Interviewer: What is the target, and where does the binder meet it?

Designer: It is a PilZ domain-containing protein from Shewanellaceae. An antibody Fv is modelled against a patch of strands and adjoining loops. Every structure and binding effect here comes from computation, with nothing measured at the bench.

Interviewer: The target sequence is: MPTTEKRRSTRIELDYLKVQLEWTDDNGLPRHQIVSCMDISQIGIRFECPFPFSLGSYVCITFNPGTDIAISVTGQVCRCATQALDTFHVALQINLEDAPQDFGEMN

The starting antibody is: VH: EVQLEQSGAELMKPGASVKISCKATGYTSSLISAEWIKQRPGHSLEWIGEILLNRGKTYYNEKVKGKVTFTADASSNTAYMQLSSLTSEDSAVYYCARGDVDKIYWGQGTTLTVSS VL: DIELTQSPATLSVTPGDSVSLSCRASQSIYRFLHWYQQKSHESPRLLIKYATTSVSGIPSRFSGSGSGTDFTLSINSVETEDFGVYFCQQDFSLPYTFGGGTKLDIK

A model of the two together, with the target as the first chain:
Amino acid sequence: MPTTEKRRSTRIELDYLKVQLEWTDDNGLPRHQIVSCMDISQIGIRFECPFPFSLGSYVCITFNPGTDIAISVTGQVCRCATQALDTFHVALQINLEDAPQDFGEMN
Amino acid sequence: EVQLEQSGAELMKPGASVKISCKATGYTSSLISAEWIKQRPGHSLEWIGEILLNRGKTYYNEKVKGKVTFTADASSNTAYMQLSSLTSEDSAVYYCARGDVDKIYWGQGTTLTVSS
Amino acid sequence: DIELTQSPATLSVTPGDSVSLSCRASQSIYRFLHWYQQKSHESPRLLIKYATTSVSGIPSRFSGSGSGTDFTLSINSVETEDFGVYFCQQDFSLPYTFGGGTKLDIK
Repeated sequence: MPTTEKRRSTRIELDYLKVQLEWTDDNGLPRHQIVSCMDISQIGIRFECPFPFSLGSYVCITFNPGTDIAISVTGQVCRCATQALDTFHVALQINLEDAPQDFGEMN
Repeated sequence: EVQLEQSGAELMKPGASVKISCKATGYTSSLISAEWIKQRPGHSLEWIGEILLNRGKTYYNEKVKGKVTFTADASSNTAYMQLSSLTSEDSAVYYCARGDVDKIYWGQGTTLTVSS
Repeated sequence: DIELTQSPATLSVTPGDSVSLSCRASQSIYRFLHWYQQKSHESPRLLIKYATTSVSGIPSRFSGSGSGTDFTLSINSVETEDFGVYFCQQDFSLPYTFGGGTKLDIK
């Protein structure tokens, strides 16, 4: 169980922050894309992208890609909601019990 | 702004190997990938593959499996493509393209001629 | 592999004409379609990214439209420096692919 302090953390709104995604698609092919991260909490990450993800897909998300301060976490797609034509809001659930405690506060 | 400088033209014999370099200069952005593109005279562009610089993970077009190897040297900001077992079908201009989160930059191209 | 089919193969026009170049994908690539111009003995030059997004430094006479499988590059009032070959490219799915090109020639 996370500490009680983690359970009180709020989502951090990220205005147009570009992040790198890496995953294996439904055909078993490796994929990567740059998308816009919307918000981060200690247990979840939401991003906007122009294509949908299958529920349950594992996705590695990297913040500040290509820099010496890059941070990567892996999550599992738990929601994929259509917002408009070719616009999807995707939620990753962070399944690692050791997920960075202050991850959302740094952004 | 980022600028990409590729190594010079190469004239090679069949069966040889060659290593083409792509050096990035500038520091206004952070590069995350290096891609390689082949163009034979009068033909379209063909994506050869890429290396993701954060972990060195490589992706190769199936058509070039076993022919090419990508490497990168972070200390010199240089990406490399090695082509092996050269044939006349490898004669082309080879471009490197490198991207950050917003932009893509192209090198000037390296002409490879494989002649018996 | 995702096939990109460009048409026509060659356009012959007079400076001042307006033209449209077509690119059709073999499956939906959403908005992951980019347009390049290539002049003889030069590297490709990005004109339009993500189907419709203008690139800094590119003349406003270039515009892009479409999503899914059908895409168009429009050049309003062609200028003499616009002659060359135009390629579409997808980066939705590996391997990335290019169209066969449309050659824009002076009539």

H: and L: mark its heavy and light chains, target residues have no prefix, and numbering is sequential along each chain.

The first mutant has valine in place of L:Phe32, which lies in CDR-L1 against the target's Gln33, Pro50 and Phe51. Is it a worse binder than the starting design, our reference?

Designer: No, it is predicted to be better, and becomes the reference. Valine keeps Pro50 and Phe51 but leaves Gln33, which now hydrogen-bonds to L:Tyr50. L:Tyr30 also reaches Asp86, and L:Arg31 bonds to Thr87. Removing the bulky ring may let these neighbours settle closer.

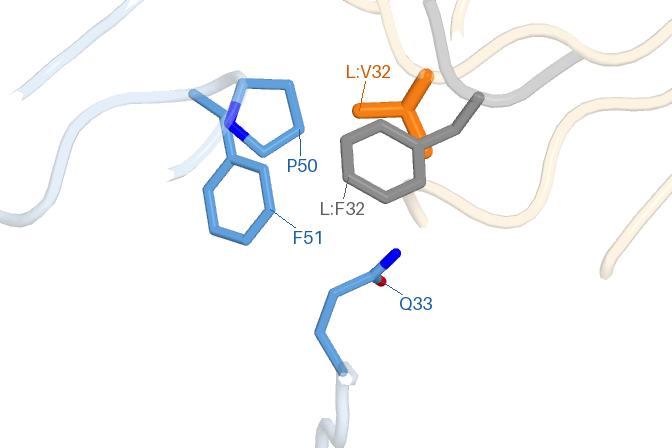
Valine (orange) in place of L:Phe32 (gray), with the target's Gln33, Pro50 and Phe51 in blue. These views use one predicted model apiece and draw its polar contacts as dashes; only those that persist from model to model count as bonds in the text.

Interviewer: H:Leu52 in CDR-H2 rests on His32. Where does a mutant with phenylalanine in its place stand?

Designer: Far behind the reference in predicted binding. The ring keeps His32 and adds Gln20, but H:Val101 loses Pro65. The extra bulk may disturb how the heavy chain sits.

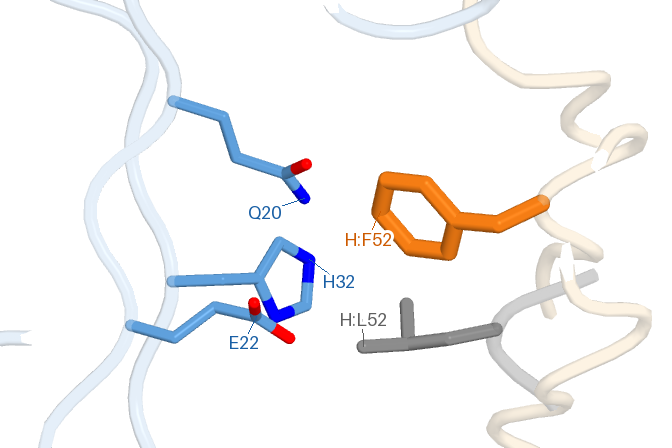
Phenylalanine in place of H:Leu52, with Gln20, Glu22 and His32.

Interviewer: L:Arg31 in CDR-L1 touches Pro50 and Asp86, and hydrogen-bonds to Thr87 and the Asp86 backbone. Where does tyrosine in its place land?

Designer: Below the reference, as computed. Tyrosine lies against Pro50, Leu85 and Asp86, bonding to the backbones of the first two, but L:Tyr30 and the framework residue L:Ser67 both lose Asp86. The ring seems to make its contacts at its neighbours' expense.

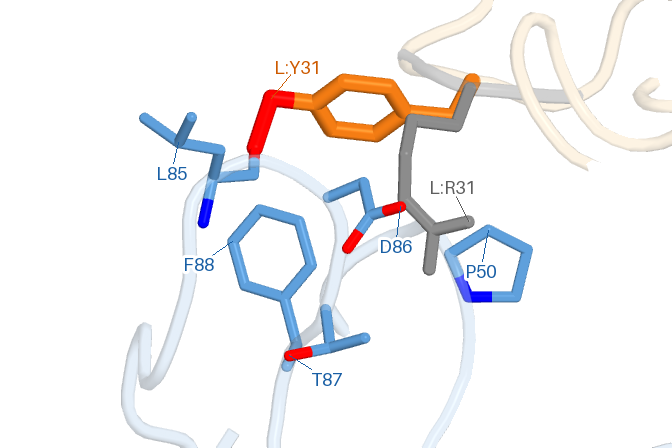
Tyrosine in place of L:Arg31, with Pro50, Leu85, Asp86 and Thr87.

Interviewer: Take glutamine in place of L:Ser93, which only grazes the target's Arg31 from CDR-L3. Is that worse?

Designer: No, the prediction is about equivalent, so serine stays. Glutamine reaches Leu29, but that contact apparently adds little.

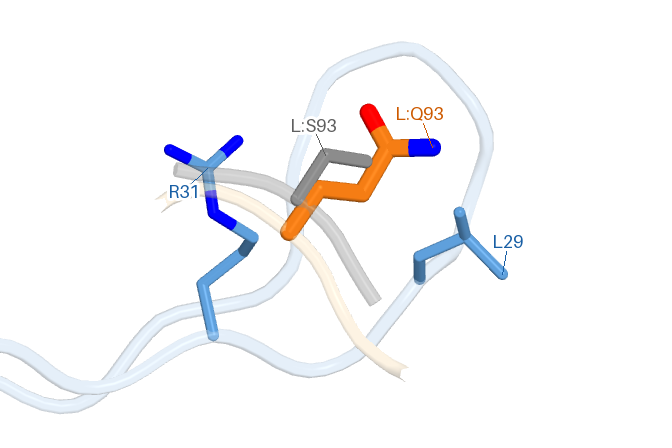
Glutamine in place of L:Ser93, with the target's Leu29 and Arg31.

Interviewer: Back to the arginine that meets Pro50, Asp86 and Thr87. Where does aspartate in place of L:Arg31 stand?

Designer: It is predicted far behind the reference, and its placement on the target is too uncertain to read contacts from. A plausible cause is repulsion between the new negative charge and Asp86.

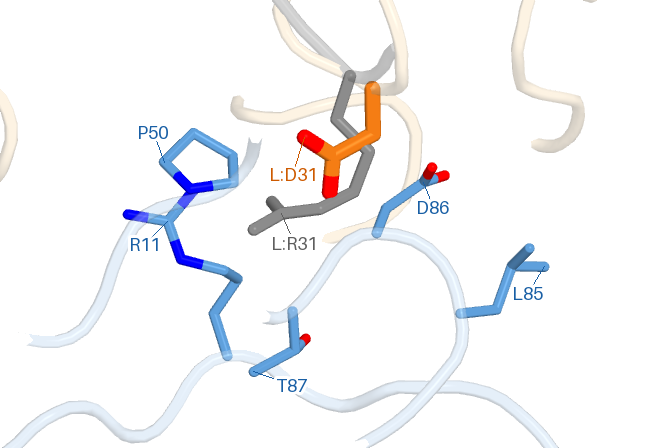
Aspartate in place of L:Arg31, with Pro50, Leu85, Asp86 and Thr87.

Interviewer: H:Ile32 in CDR-H1 sits against Ile34 and Pro65. Where does methionine in its place land?

Designer: Far below the reference in modelled binding, although it touches the same residues. H:Asp100 gains a salt bridge to Lys18 and contact with Ile34, and H:Leu52 reaches Glu22, but H:Val101 loses Lys18 and Pro65. The longer side chain may unsettle CDR-H3 more than a new salt bridge can repay.

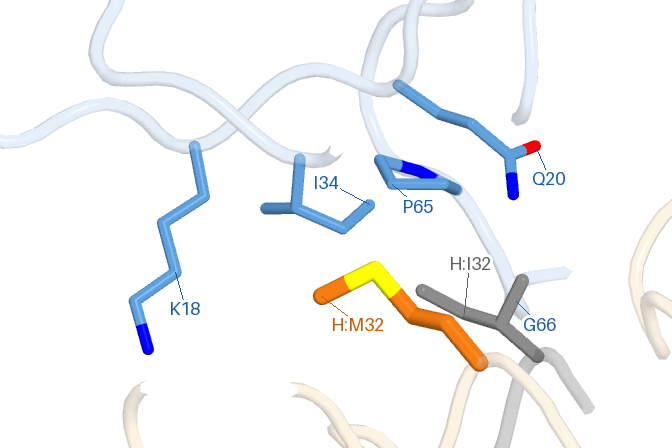
Methionine in place of H:Ile32, with Lys18, Ile34 and Pro65.

Interviewer: H:Asn54 in CDR-H2 has no consistent contact with the target. Is methionine in its place worse?

Designer: No, it is computed to be about the same, and is not kept. Methionine finds Thr62, probably too peripheral a contact to matter.

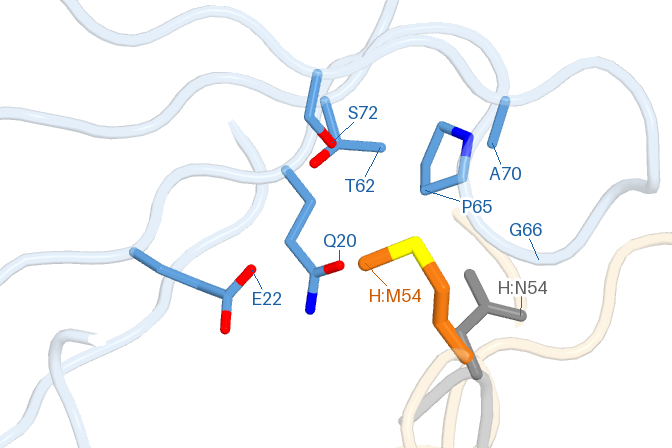
Methionine in place of H:Asn54, with Thr62, Pro65, Gly66 and nearby target residues.

Interviewer: Where does leucine in place of H:Ile32, the residue against Ile34 and Pro65, stand?

Designer: Level with the reference in the predictions, so isoleucine stays. Leucine holds both contacts. Elsewhere, L:Leu94 gains the target's Leu29 and Arg31, while H:Tyr59 loses Pro30 and His32. Given the methionine result, this spot seems to prefer a compact, branched hydrophobic residue.

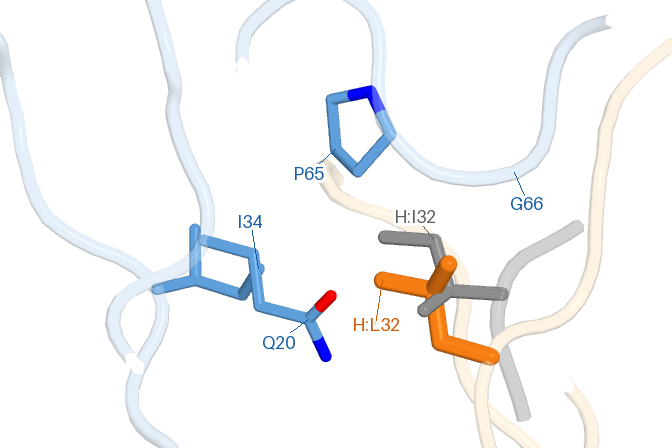
Leucine in place of H:Ile32, with Gln20, Ile34, Pro65 and Gly66.

Interviewer: H:Ser29 in CDR-H1 just brushes Gly66 and Thr67. Where does asparagine in its place land?

Designer: On par, by prediction, and the reference is unchanged. Asparagine skims the same pair, so neither small polar residue appears to contribute much.

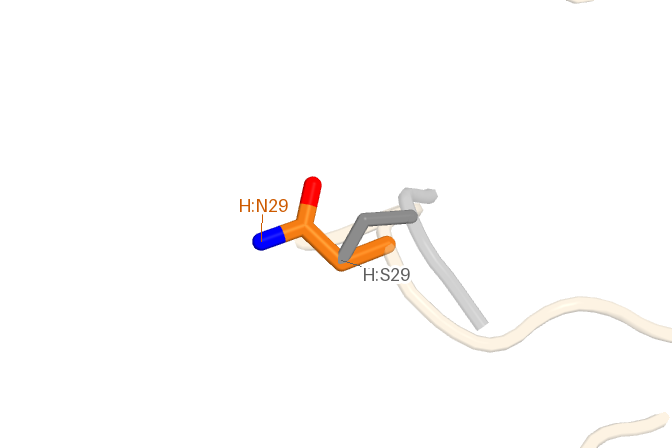
Asparagine in place of H:Ser29, with no target residue near enough to show.

Interviewer: L:Tyr30 in CDR-L1 lies against Phe51, Pro52 and Asp86. Is asparagine in its place worse?

Designer: Yes, it is predicted to be much worse, with no reliable bound arrangement. Aromatic rings pair well with phenylalanine and proline, and a short amide probably cannot cover that nonpolar surface.

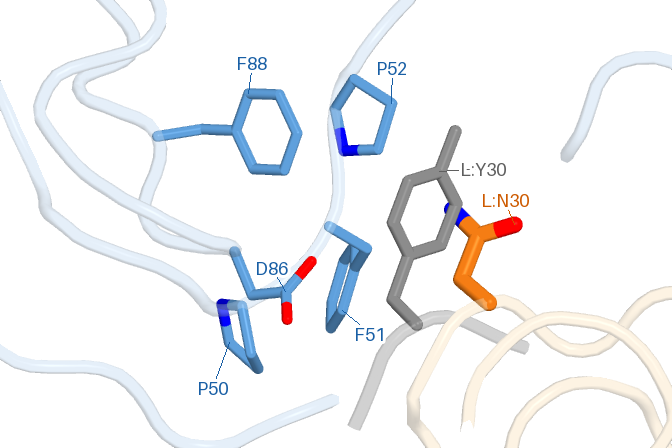
Asparagine in place of L:Tyr30, with Phe51, Pro52, Asp86 and Phe88.

Interviewer: L:Phe92 in CDR-L3 leans on Phe51, and its backbone hydrogen-bonds to the target's Arg31. Where does asparagine in its place stand?

Designer: Behind the reference, as modelled. The backbone bond survives, and L:Arg31 gains one to the Pro50 backbone, but position L:92 no longer touches Phe51. Losing that ring contact is the likely cost.

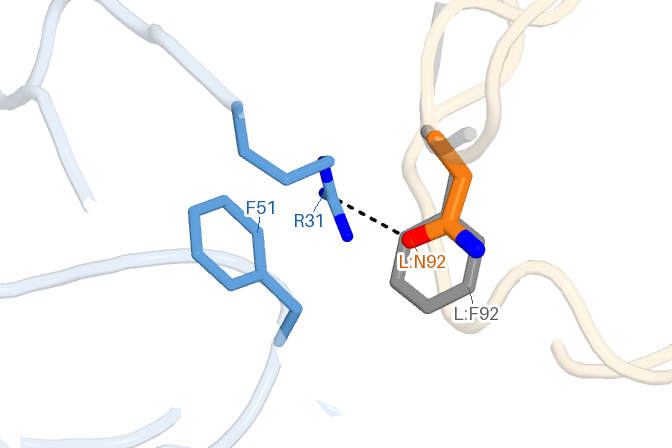
Asparagine in place of L:Phe92, with the target's Arg31 and Phe51.

Interviewer: Where does tyrosine in place of H:Asn54, which lacks a steady partner, land?

Designer: On par in computed binding, so asparagine remains. Even this large ring only grazes Thr62 and Gly66, suggesting there is room here but little to grip.

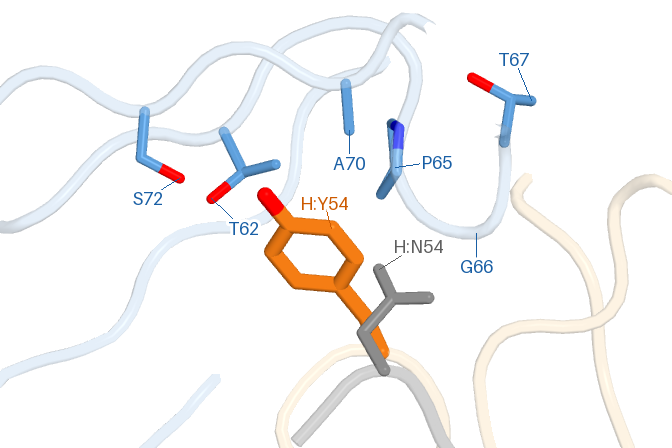
Tyrosine in place of H:Asn54, with Thr62, Gly66 and nearby target residues.

Interviewer: And is glutamate in place of that same unengaged H:Asn54 worse?

Designer: Yes, predicted binding is weaker. Glutamate makes only glancing contact with Gly66 and Ala70, which does not explain the drop. Since the neutral replacements are tolerated, its charge may be responsible.

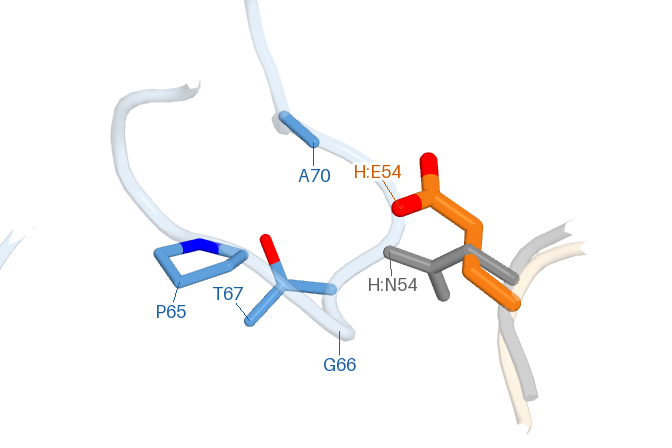
Glutamate in place of H:Asn54, with Pro65, Gly66, Thr67 and Ala70.

Interviewer: Consider asparagine in place of L:Arg31, the partner of Pro50, Asp86 and Thr87. Where does this mutant stand?

Designer: Ahead in predicted binding, so the mutation joins L:Val32 in the reference. Asparagine simply rests on Asp86 without arginine's hydrogen bonds, while L:Tyr30 loses Asp86 and L:Tyr50 loses Pro50. Those contacts do not account for the gain. Perhaps a small neutral residue fits best, avoiding arginine's flexibility, tyrosine's bulk and aspartate's charge.

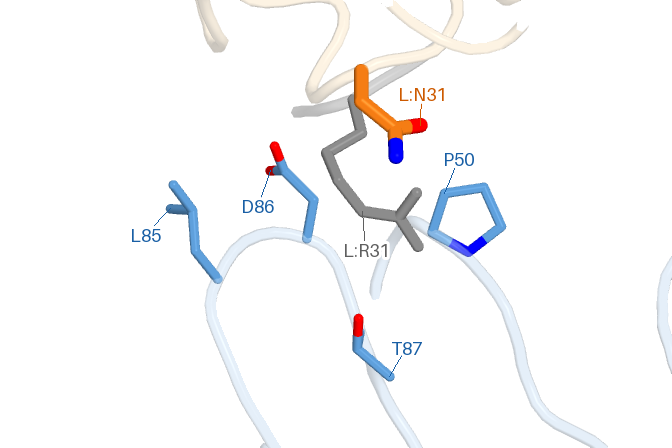
Asparagine in place of L:Arg31, with Pro50, Leu85, Asp86 and Thr87.

Interviewer: L:Tyr30 now touches Phe51, Pro52 and Phe88. Where does glutamine in its place land?

Designer: Far below the new reference, by prediction, and no trustworthy complex emerges. The longer amide fails as asparagine does, which points to a need for the ring's broad surface.

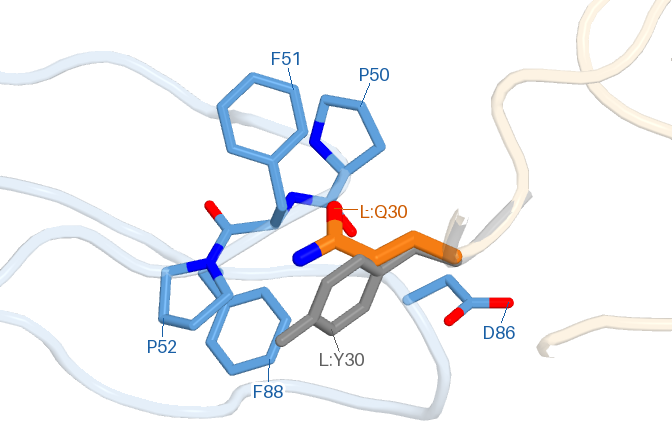
Glutamine in place of L:Tyr30, laid onto the earlier design's pose, with Phe51, Pro52 and Phe88.

Interviewer: H:Ser30 in CDR-H1 lightly skims Pro65, Gly66 and Thr67. Is asparagine in its place worse?

Designer: No, it is expected to bind about equally, and serine stays. The same faint contacts persist, so this position probably sits at the rim of the interface.

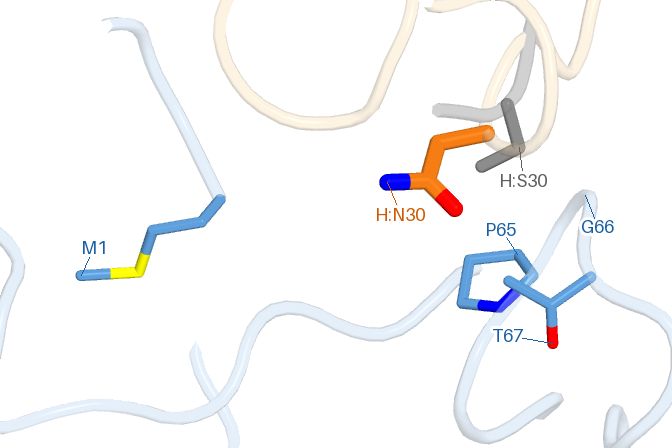
Asparagine in place of H:Ser30, with Pro65, Gly66 and Thr67.

Interviewer: H:Tyr59 in CDR-H2 covers Pro30 and His32. Where does histidine in its place stand?

Designer: Ahead of the reference in the predictions, and it is carried forward. Histidine keeps Pro30 and gives up His32. A smaller, more polar ring may sit more comfortably here, though the contacts alone do not show why.

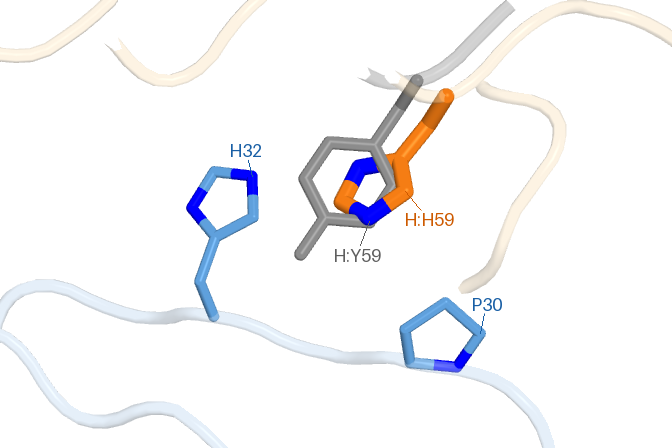
Histidine in place of H:Tyr59, with Pro30 and His32.

Interviewer: L:Phe92 now lies against the target's Arg31 and Phe51, still with its backbone bond to the former. Where does methionine in its place land?

Designer: Far below the reference, as computed. Methionine retains the bond and touches Phe51, but no longer lies along Arg31. Taken with the asparagine result, this suggests that a flat aromatic face matters and hydrophobicity alone is insufficient.

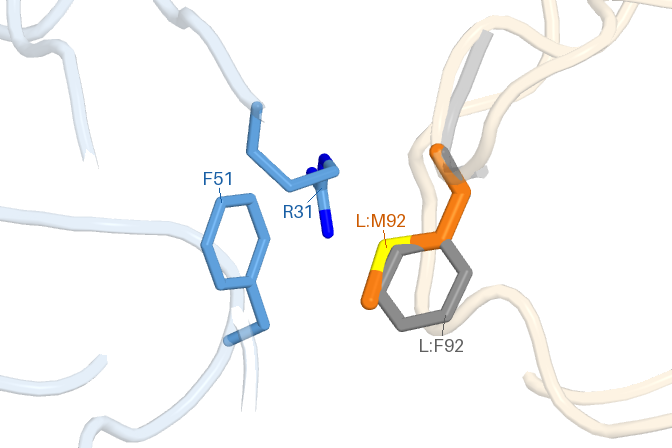
Methionine in place of L:Phe92, with the target's Arg31 and Phe51.

Interviewer: Which design is best overall?

Designer: The one with valine in place of L:Phe32, asparagine in place of L:Arg31 and histidine in place of H:Tyr59. It is predicted to bind far better than the start, with a confidently modelled interface. Its sequence is: VH: EVQLEQSGAELMKPGASVKISCKATGYTSSLISAEWIKQRPGHSLEWIGEILLNRGKTHYNEKVKGKVTFTADASSNTAYMQLSSLTSEDSAVYYCARGDVDKIYWGQGTTLTVSS VL: DIELTQSPATLSVTPGDSVSLSCRASQSIYNVLHWYQQKSHESPRLLIKYATTSVSGIPSRFSGSGSGTDFTLSINSVETEDFGVYFCQQDFSLPYTFGGGTKLDIK

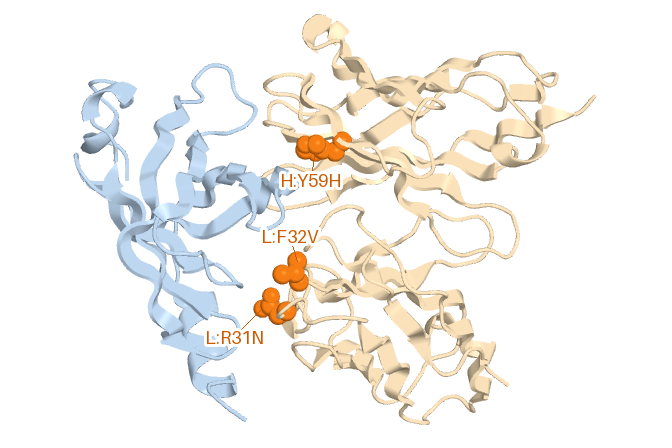
The whole final complex, with the target pale blue, the binder pale orange and the side chains that differ from the start as orange spheres.

Interviewer: So what does this target want from a binder?

Designer: The predictions favor aromatic rings at L:30 and L:92, both against the target's Phe51. Nearby they favor smaller residues: valine at L:32 on Pro50 and Phe51, and neutral asparagine at L:31 beside Asp86. On the heavy chain they favor isoleucine or leucine at H:32 against Pro65, leucine at H:52 against His32, and histidine at H:59 on Pro30.

The modelled interface also includes hydrogen bonds from H:Glu50 and L:Tyr96 to His32, L:Tyr50 to Gln33 and L:Ser67 to Asp86, plus nonpolar contacts from H:Val101 and L:Leu94, though no mutant tests these positions.

The predictions argue against negative charge at L:31 or H:54, large rings at L:31 or H:52, methionine at H:32, and removing either ring beside Phe51. Neutral changes at the rim make little difference. Overall, they favor keeping those aromatic anchors and trimming selected side chains, since extra contacts alone do not ensure better predicted binding.